A surface built largely from glycine, alanine and serine gives a binder little to grip. This site on a DUF3060 domain-containing protein from Sphingomonadaceae is such a surface: neighboring strands and loops, with exposed backbone and a few charged side chains. The chemical problem is how to cover it closely while compensating any polar group that loses its water.

The target sequence is MMLICTVLATATLSGASAAQTTFEGAGQESRLDCDGGEAHITGASNRITVDGPCELLSVEGAGNIVSVDLSAKSAIRVVGSSNRITWRAPEKARPRISSTGAGNSIRRAQ

The starting design, a helical minibinder of 81 residues, is SSPIRLVALLADFAVSNDRRGAKLVVKLIRKYPPKFQKRVIKNLKKTRKNFEGDDDPDFKSAAKILAEIIKLLENGEDDDD

Structure prediction before any mutation:
Amino acid sequence: MMLICTVLATATLSGASAAQTTFEGAGQESRLDCDGGEAHITGASNRITVDGPCELLSVEGAGNIVSVDLSAKSAIRVVGSSNRITWRAPEKARPRISSTGAGNSIRRAQ
Amino acid sequence: SSPIRLVALLADFAVSNDRRGAKLVVKLIRKYPPKFQKRVIKNLKKTRKNFEGDDDPDFKSAAKILAEIIKLLENGEDDDD
Repeated sequence: MMLICTVLATATLSGASAAQTTFEGAGQESRLDCDGGEAHITGASNRITVDGPCELLSVEGAGNIVSVDLSAKSAIRVVGSSNRITWRAPEKARPRISSTGAGNSIRRAQ
Repeated sequence: SSPIRLVALLADFAVSNDRRGAKLVVKLIRKYPPKFQKRVIKNLKKTRKNFEGDDDPDFKSAAKILAEIIKLLENGEDDDD
């Protein structure tokens, strides 16, 4: 009679925060990946492409140009001036949008 | 505060045409070590170049203000008081 030798693998849920990608720069061009989480961009005159899907895009600064792929449930937060954000999302999904400052542009990509 | 955050703040003042706010930030930057100030200047120069290259006249105006800020930082305003 063979003994049952099944070992229980304990999956520990680390208190995992959402995946976060951060960028700080000035006058740079970069590509980020949200990996299903959040992207946080701080700086001036950067050109950033953010691969998704993203649940949150946060942009803080001036004159940044950002292209982002959003998840079905998402938010965009912009603080500063003259940031230009182009977003994509599945089907008819739309992000919650918060924009503080002047001259920011947040538009759906065609 | 990181050098990039101060650059972002200066760029925001420049786009907003707020020279007085920008000059207050310059006074703050002056209290930092020279290496920190050089990092601010380096990143301001990149920002100014990109703003100058933009077709939007608001960014061209901002580039001129950033050039003034860079000159102030490079020339060193001596302590008057």

Helix 1 of the binder runs from the target's E24 across to S81, helix 3 lies along the target's A26, A44 and S45, and helix 4 reaches its G63 and S82. All structures and binding effects here are predictions, not measurements, and may be mistaken. Each mutant is made from the best design so far, called the parent, and compared with it.

The first mutant combines N to L at position 43 with N to D at position 50, both in helix 3, and ranks worse. L43 touches the target's A26, as the asparagine does. D50 keeps a hydrogen bond to the target's S45 but loses the one to its backbone. Aspartate lacks asparagine's amide donor, which may explain that loss, though this pair cannot assign the blame. The starting design remains the parent.

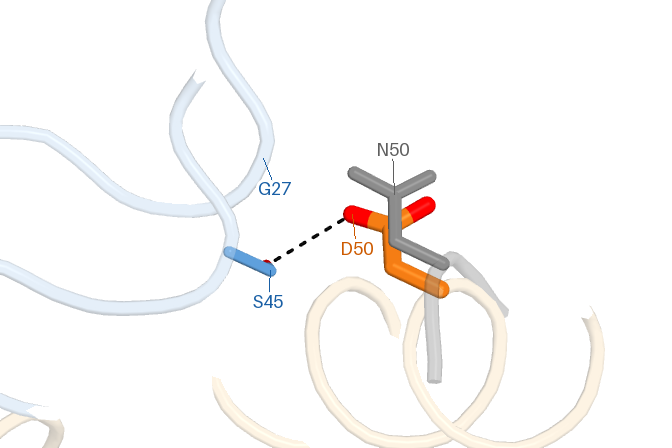
N to D at position 50 beside the target's G27 and S45, with the old side chain gray, the new one orange and target residues blue. Dashes in these pictures mark polar contacts in a single prediction; the discussion ignores those that don't recur across predictions.

With I to Y at position 4 and R to E at position 5, in helix 1, predicted binding is far weaker. No reliable bound arrangement emerges. In the parent, I4 rests on the target's E24 and G25, while R5 lies against T42 and forms a salt bridge with E60. A glutamate would face that acid with a like charge, a plausible penalty, and tyrosine's bulk could add another.

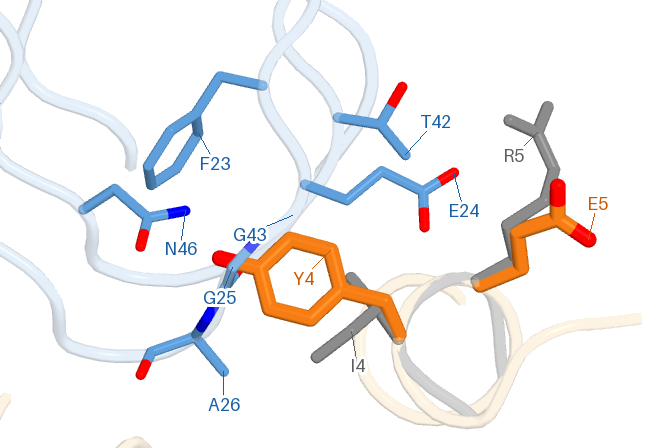
I to Y at position 4 and R to E at position 5, laid onto the parent's pose near the target's E24, G25 and T42.

D to S at position 12, in helix 1, together with N to F at position 43, has a negative predicted effect. S12 still hydrogen-bonds to the target's S81 but lacks aspartate's bond to the backbone there. F43, despite its ring, reaches only the same target residue, A26. Either replacement could be responsible.

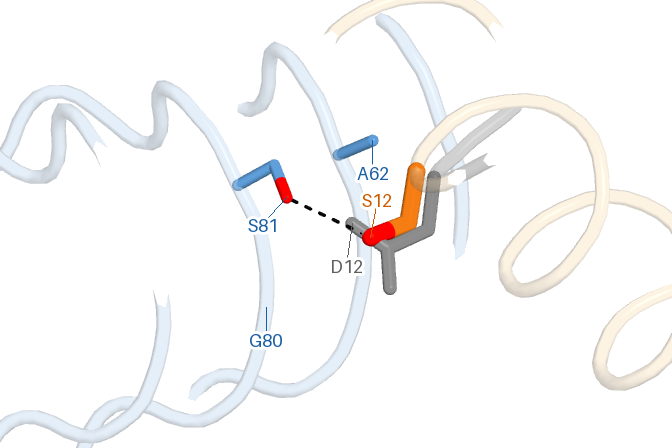
D to S at position 12, with the target's A62, G80 and S81.

A mutant carrying I to K at position 4 and R to F at position 5 is far inferior by the score. Again the binder cannot be placed with confidence. Lysine might seem a good partner for the target's E24, but any benefit apparently fails to offset giving up isoleucine's nonpolar contact and arginine's salt bridge.

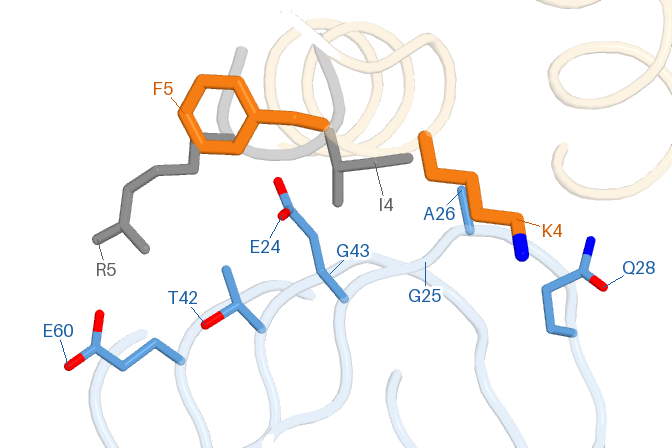
I to K at position 4 and R to F at position 5, near the target's E24, G25, T42 and E60.

D to V at position 12, paired with T to V at position 47 in helix 3, is predicted to bind better. V12 gives up the hydrogen bonds to the target's S81 and settles against G61 and A62. V47, nearly threonine's shape with a methyl for the hydroxyl, keeps the target's A44 and adds A26. Glycine and alanine offer no polar side chains, so covering them with hydrocarbon probably costs less in desolvation. Both replacements pass into the new parent.

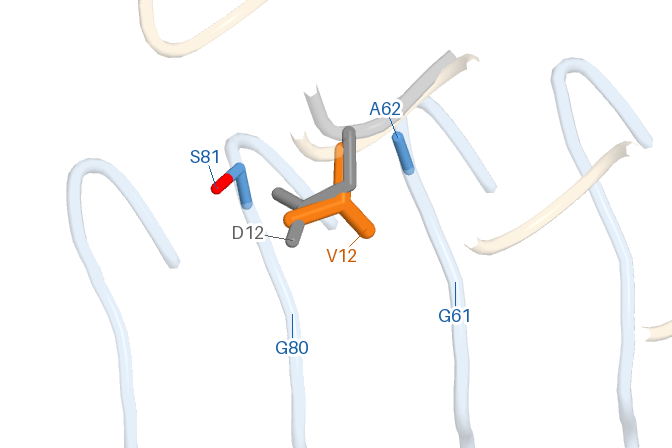
D to V at position 12, with the target's G61, A62, G80 and S81.

K to R at position 46, in helix 3, leaves the ranking about the same. Lysine only grazes the target's A26 and Q28, whereas arginine hydrogen-bonds to the A26 backbone and lies against G27. Meanwhile the binder's N50 loses its close fit to the target's S45. The added hydrogen bond yields no clear net gain, and lysine stays.

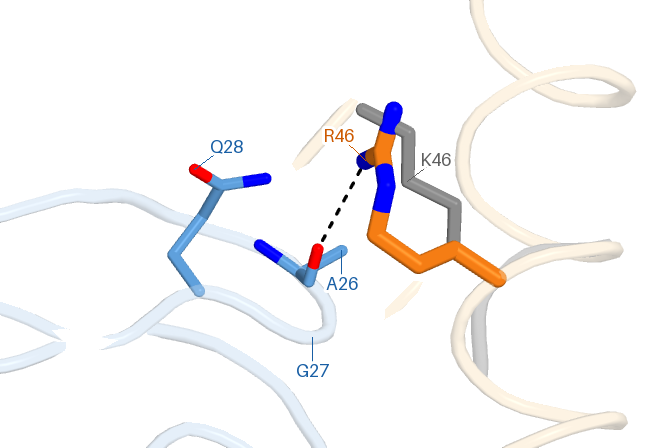
K to R at position 46, beside the target's A26, G27 and Q28.

For V to I at position 47, the predicted effect is neutral. The longer branch adds the target's S45 to A26 and A44, but the binder's N50 again sits less closely against S45. One contact may simply be traded for another, and valine is kept.

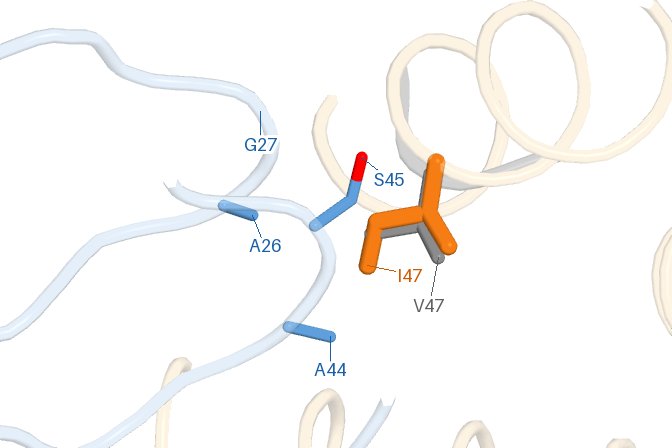
V to I at position 47, among the target's A26, G27, A44 and S45.

The same replacement in helix 1, V to I at position 12, ranks level with the parent. Contact shifts from the target's G61 and A62 to G61 and G80. This patch seems to accept either branched side chain, and the parent stands.

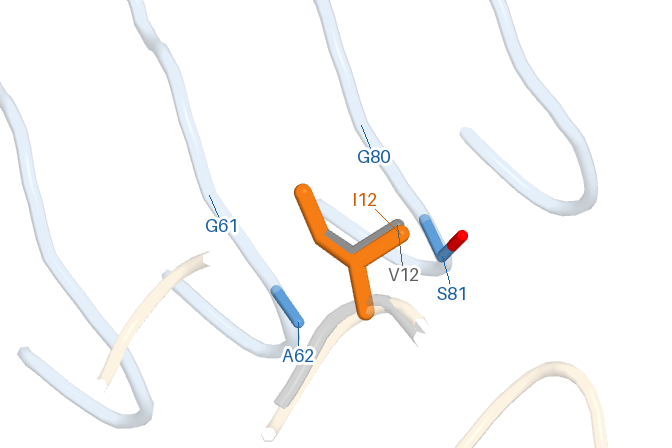
V to I at position 12, facing the target's G61, A62, G80 and S81.

When A to Y at position 11, in helix 1, accompanies F to K at position 51, in helix 3, predicted binding is much weaker. A11 hardly reaches the target, while Y11 spreads over its S45, A62 and G63. K51 makes no lasting contact, abandoning phenylalanine's place on S45 and A62. The binder's S2, A8 and V12 also lose contacts, suggesting that the tyrosine props helix 1 away, although the loss of phenylalanine could matter as much.

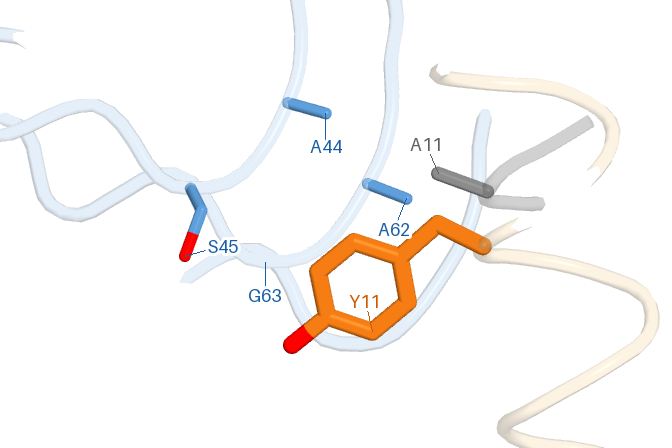
A to Y at position 11, with the target's A44, S45, A62 and G63.

R to Q at position 5 with A to L at position 8, both in helix 1, ranks far worse. In this parent R5 forms salt bridges with the target's E24 and E60; neutral glutamine retains only a hydrogen bond to E24. A8 fits against the target's G43, but L8 lies on G61, and the binder's V12 and V15 lose contacts. Lost charge pairing and crowding are both credible causes.

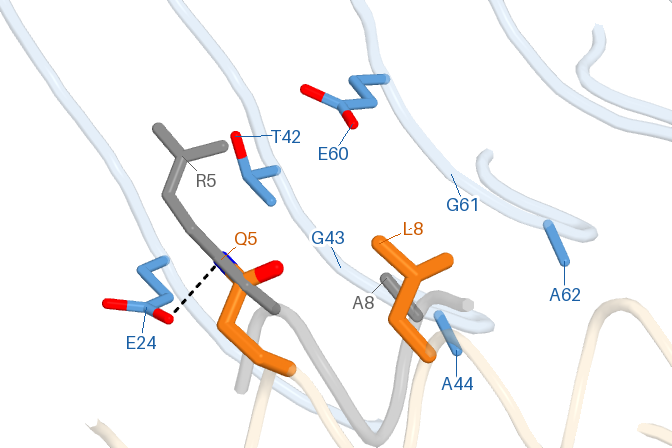
R to Q at position 5 and A to L at position 8, near the target's E24, G43, E60 and G61.

Taken alone, N to L at position 43 leaves predicted binding essentially unchanged and is not retained. Either side chain touches the target's A26. This points to D50 as the likelier liability in the first mutant, though the parent has changed since then.

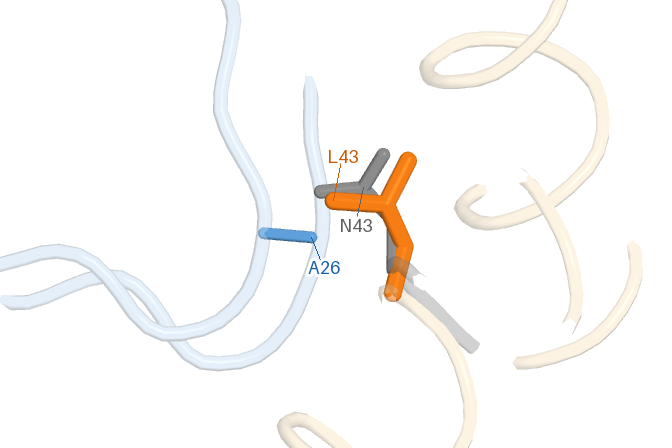
N to L at position 43, next to the target's A26.

V to E at position 12 is about equal to the parent by the score, so valine remains. Glutamate lies along the target's G80 and S81 and hydrogen-bonds to S81. Elsewhere, the binder's V47 gains contact with the target's S45, while V15 and N50 lose close contacts and R5 loses its bridge to the target's E60. Position 12 can evidently tolerate a charge, perhaps because glutamate's methylenes supply some nonpolar cover.

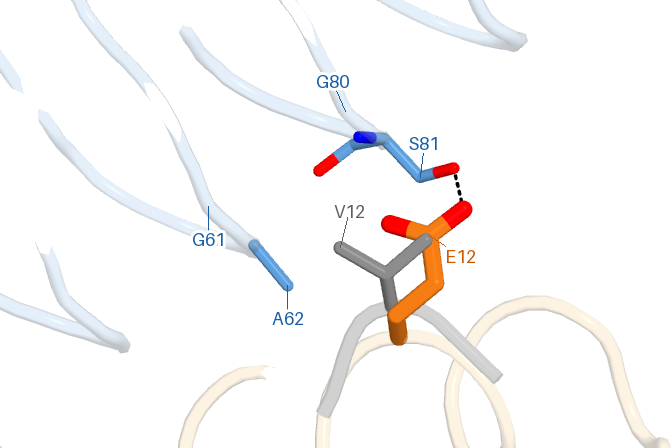
V to E at position 12, with the target's G61, A62, G80 and S81.

The mutant with V to L at position 15, in helix 1, is predicted to bind better. Valine touches the target's S81, and leucine extends to S82 as well, while the binder's V12 moves from the target's G61 toward S81. Leucine's reach probably suits this low surface, and it also favors a helix more than valine does. This mutant becomes the parent.

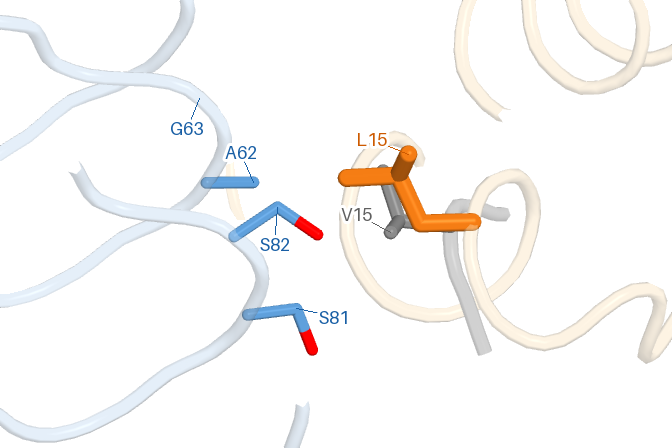
V to L at position 15, beside the target's A62, G63, S81 and S82.

Combining I to Q at position 4 with R to N at position 5 has a strongly negative predicted effect. Q4 still covers the target's E24 and G25, but the short N5 merely brushes T42 and has no salt bridge to E60. The binder's V12 and N50 lose contacts too. Every mutant lacking R5 so far ranks far worse, which implicates its charge and length, although each carries a second replacement.

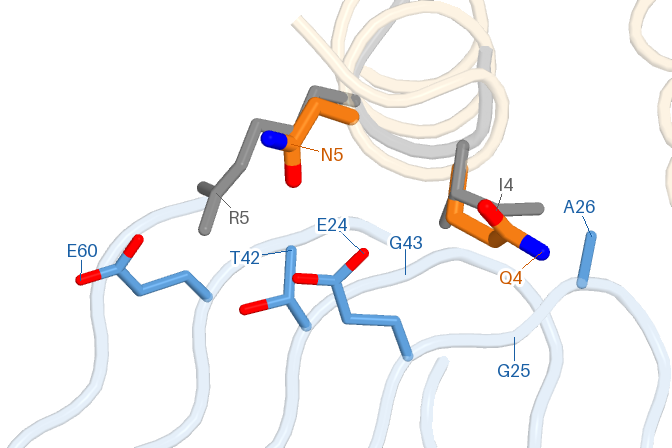
I to Q at position 4 and R to N at position 5, near the target's E24, G25, T42 and E60.

F to W at position 51, along with E to A at position 77 in a loop, is superior by the score. Phenylalanine here rests on the target's S45 and G63. Tryptophan covers S45 and A62 and adds a hydrogen bond to S45, something its indole allows and a phenyl ring does not. The gain comes even though the binder's L15 leaves the target's S82 and N50 loses its close fit and backbone bond to S45. Neither residue at position 77 makes steady target contact, so W51 is the likelier cause, but it is not isolated. Both replacements are carried forward.

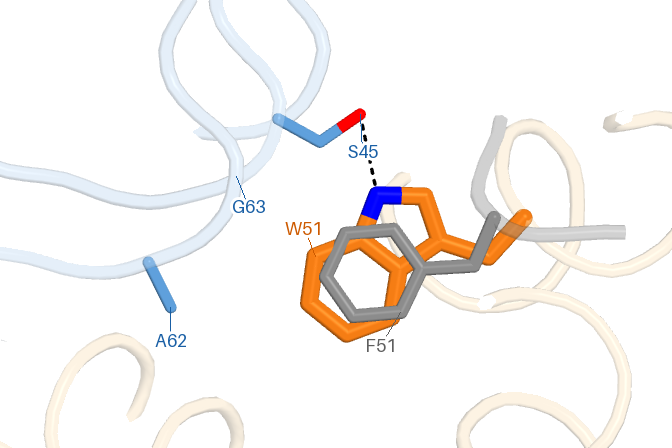
F to W at position 51, with the target's S45, A62 and G63.

With K to I at position 46 and V to E at position 47, the binder is predicted to bind far worse. It has no dependable pose to inspect. The parent's K46 is peripheral, whereas V47 sits against the target's A26, A44 and S45. A carboxylate there would have no positive partner, a likely cost, though I46 may contribute.

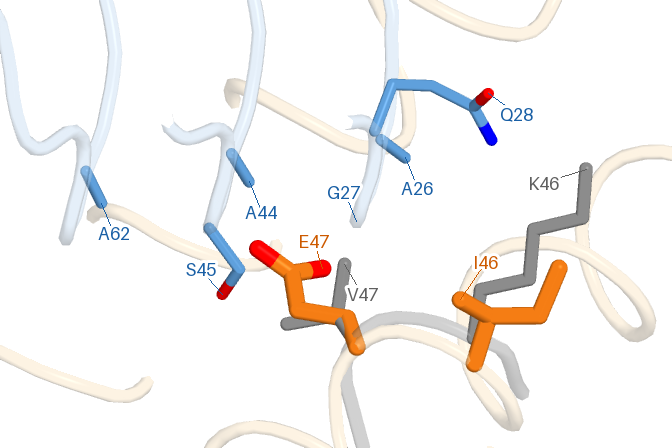
K to I at position 46 and V to E at position 47, near the target's A26, Q28, A44 and S45.

V to D at position 12 restores the starting residue, and predicted binding is weaker. Aspartate regains its hydrogen bonds to the target's S81, backbone included, in place of valine's nonpolar contact. Since glutamate is tolerated in an earlier parent, charge alone is an unlikely explanation. The shorter aspartate may hold its carboxylate where desolvation outweighs those bonds, and it is also less suited to a helix. Valine is retained.

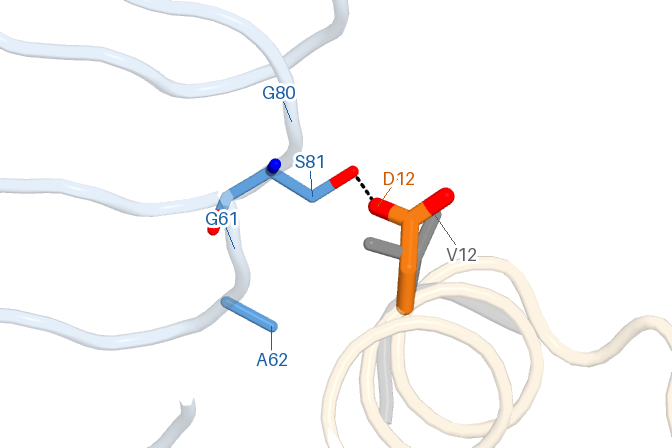
V to D at position 12, facing the target's G61, A62, G80 and S81.

The best design overall carries D to V at position 12, V to L at position 15, T to V at position 47, F to W at position 51 and E to A at position 77. It ranks far better than the start, and its interface is modelled with confidence.

Its sequence is SSPIRLVALLAVFALSNDRRGAKLVVKLIRKYPPKFQKRVIKNLKKVRKNWEGDDDPDFKSAAKILAEIIKLLENGADDDD

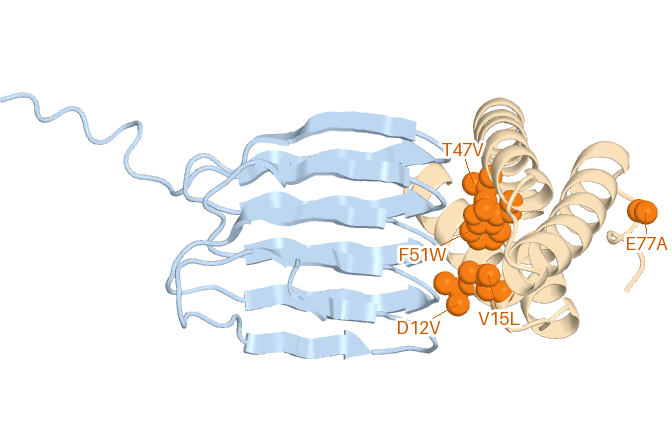
The whole final complex, with the target pale blue, the binder pale orange and side chains that differ from the start as orange spheres.

The predictions favor a binder that covers this target's small residues with nonpolar side chains and places polar groups selectively. In helix 1, they favor keeping S2 and I4 by the target's E24 and the long, positive R5 against its E60. Small residues at binder positions 8 and 11 appear safest. Position 12 does well with valine, with isoleucine and glutamate comparable, and position 15 prefers leucine to valine beside the target's S81.

In helix 3, the predictions favor valine or isoleucine at position 47 over the target's A26 and A44, with N50 and the aromatic W51 hydrogen-bonding to its S45. The binder's F59, never varied, covers the target's G63 and S82, while binder positions 43 and 46 allow some freedom. Aspartate at position 12 is disfavored on its own. On the evidence of paired replacements, it is also best to avoid losing R5, adding bulk at positions 8 or 11, or introducing acids at positions 47 or 50 or lysine at position 51.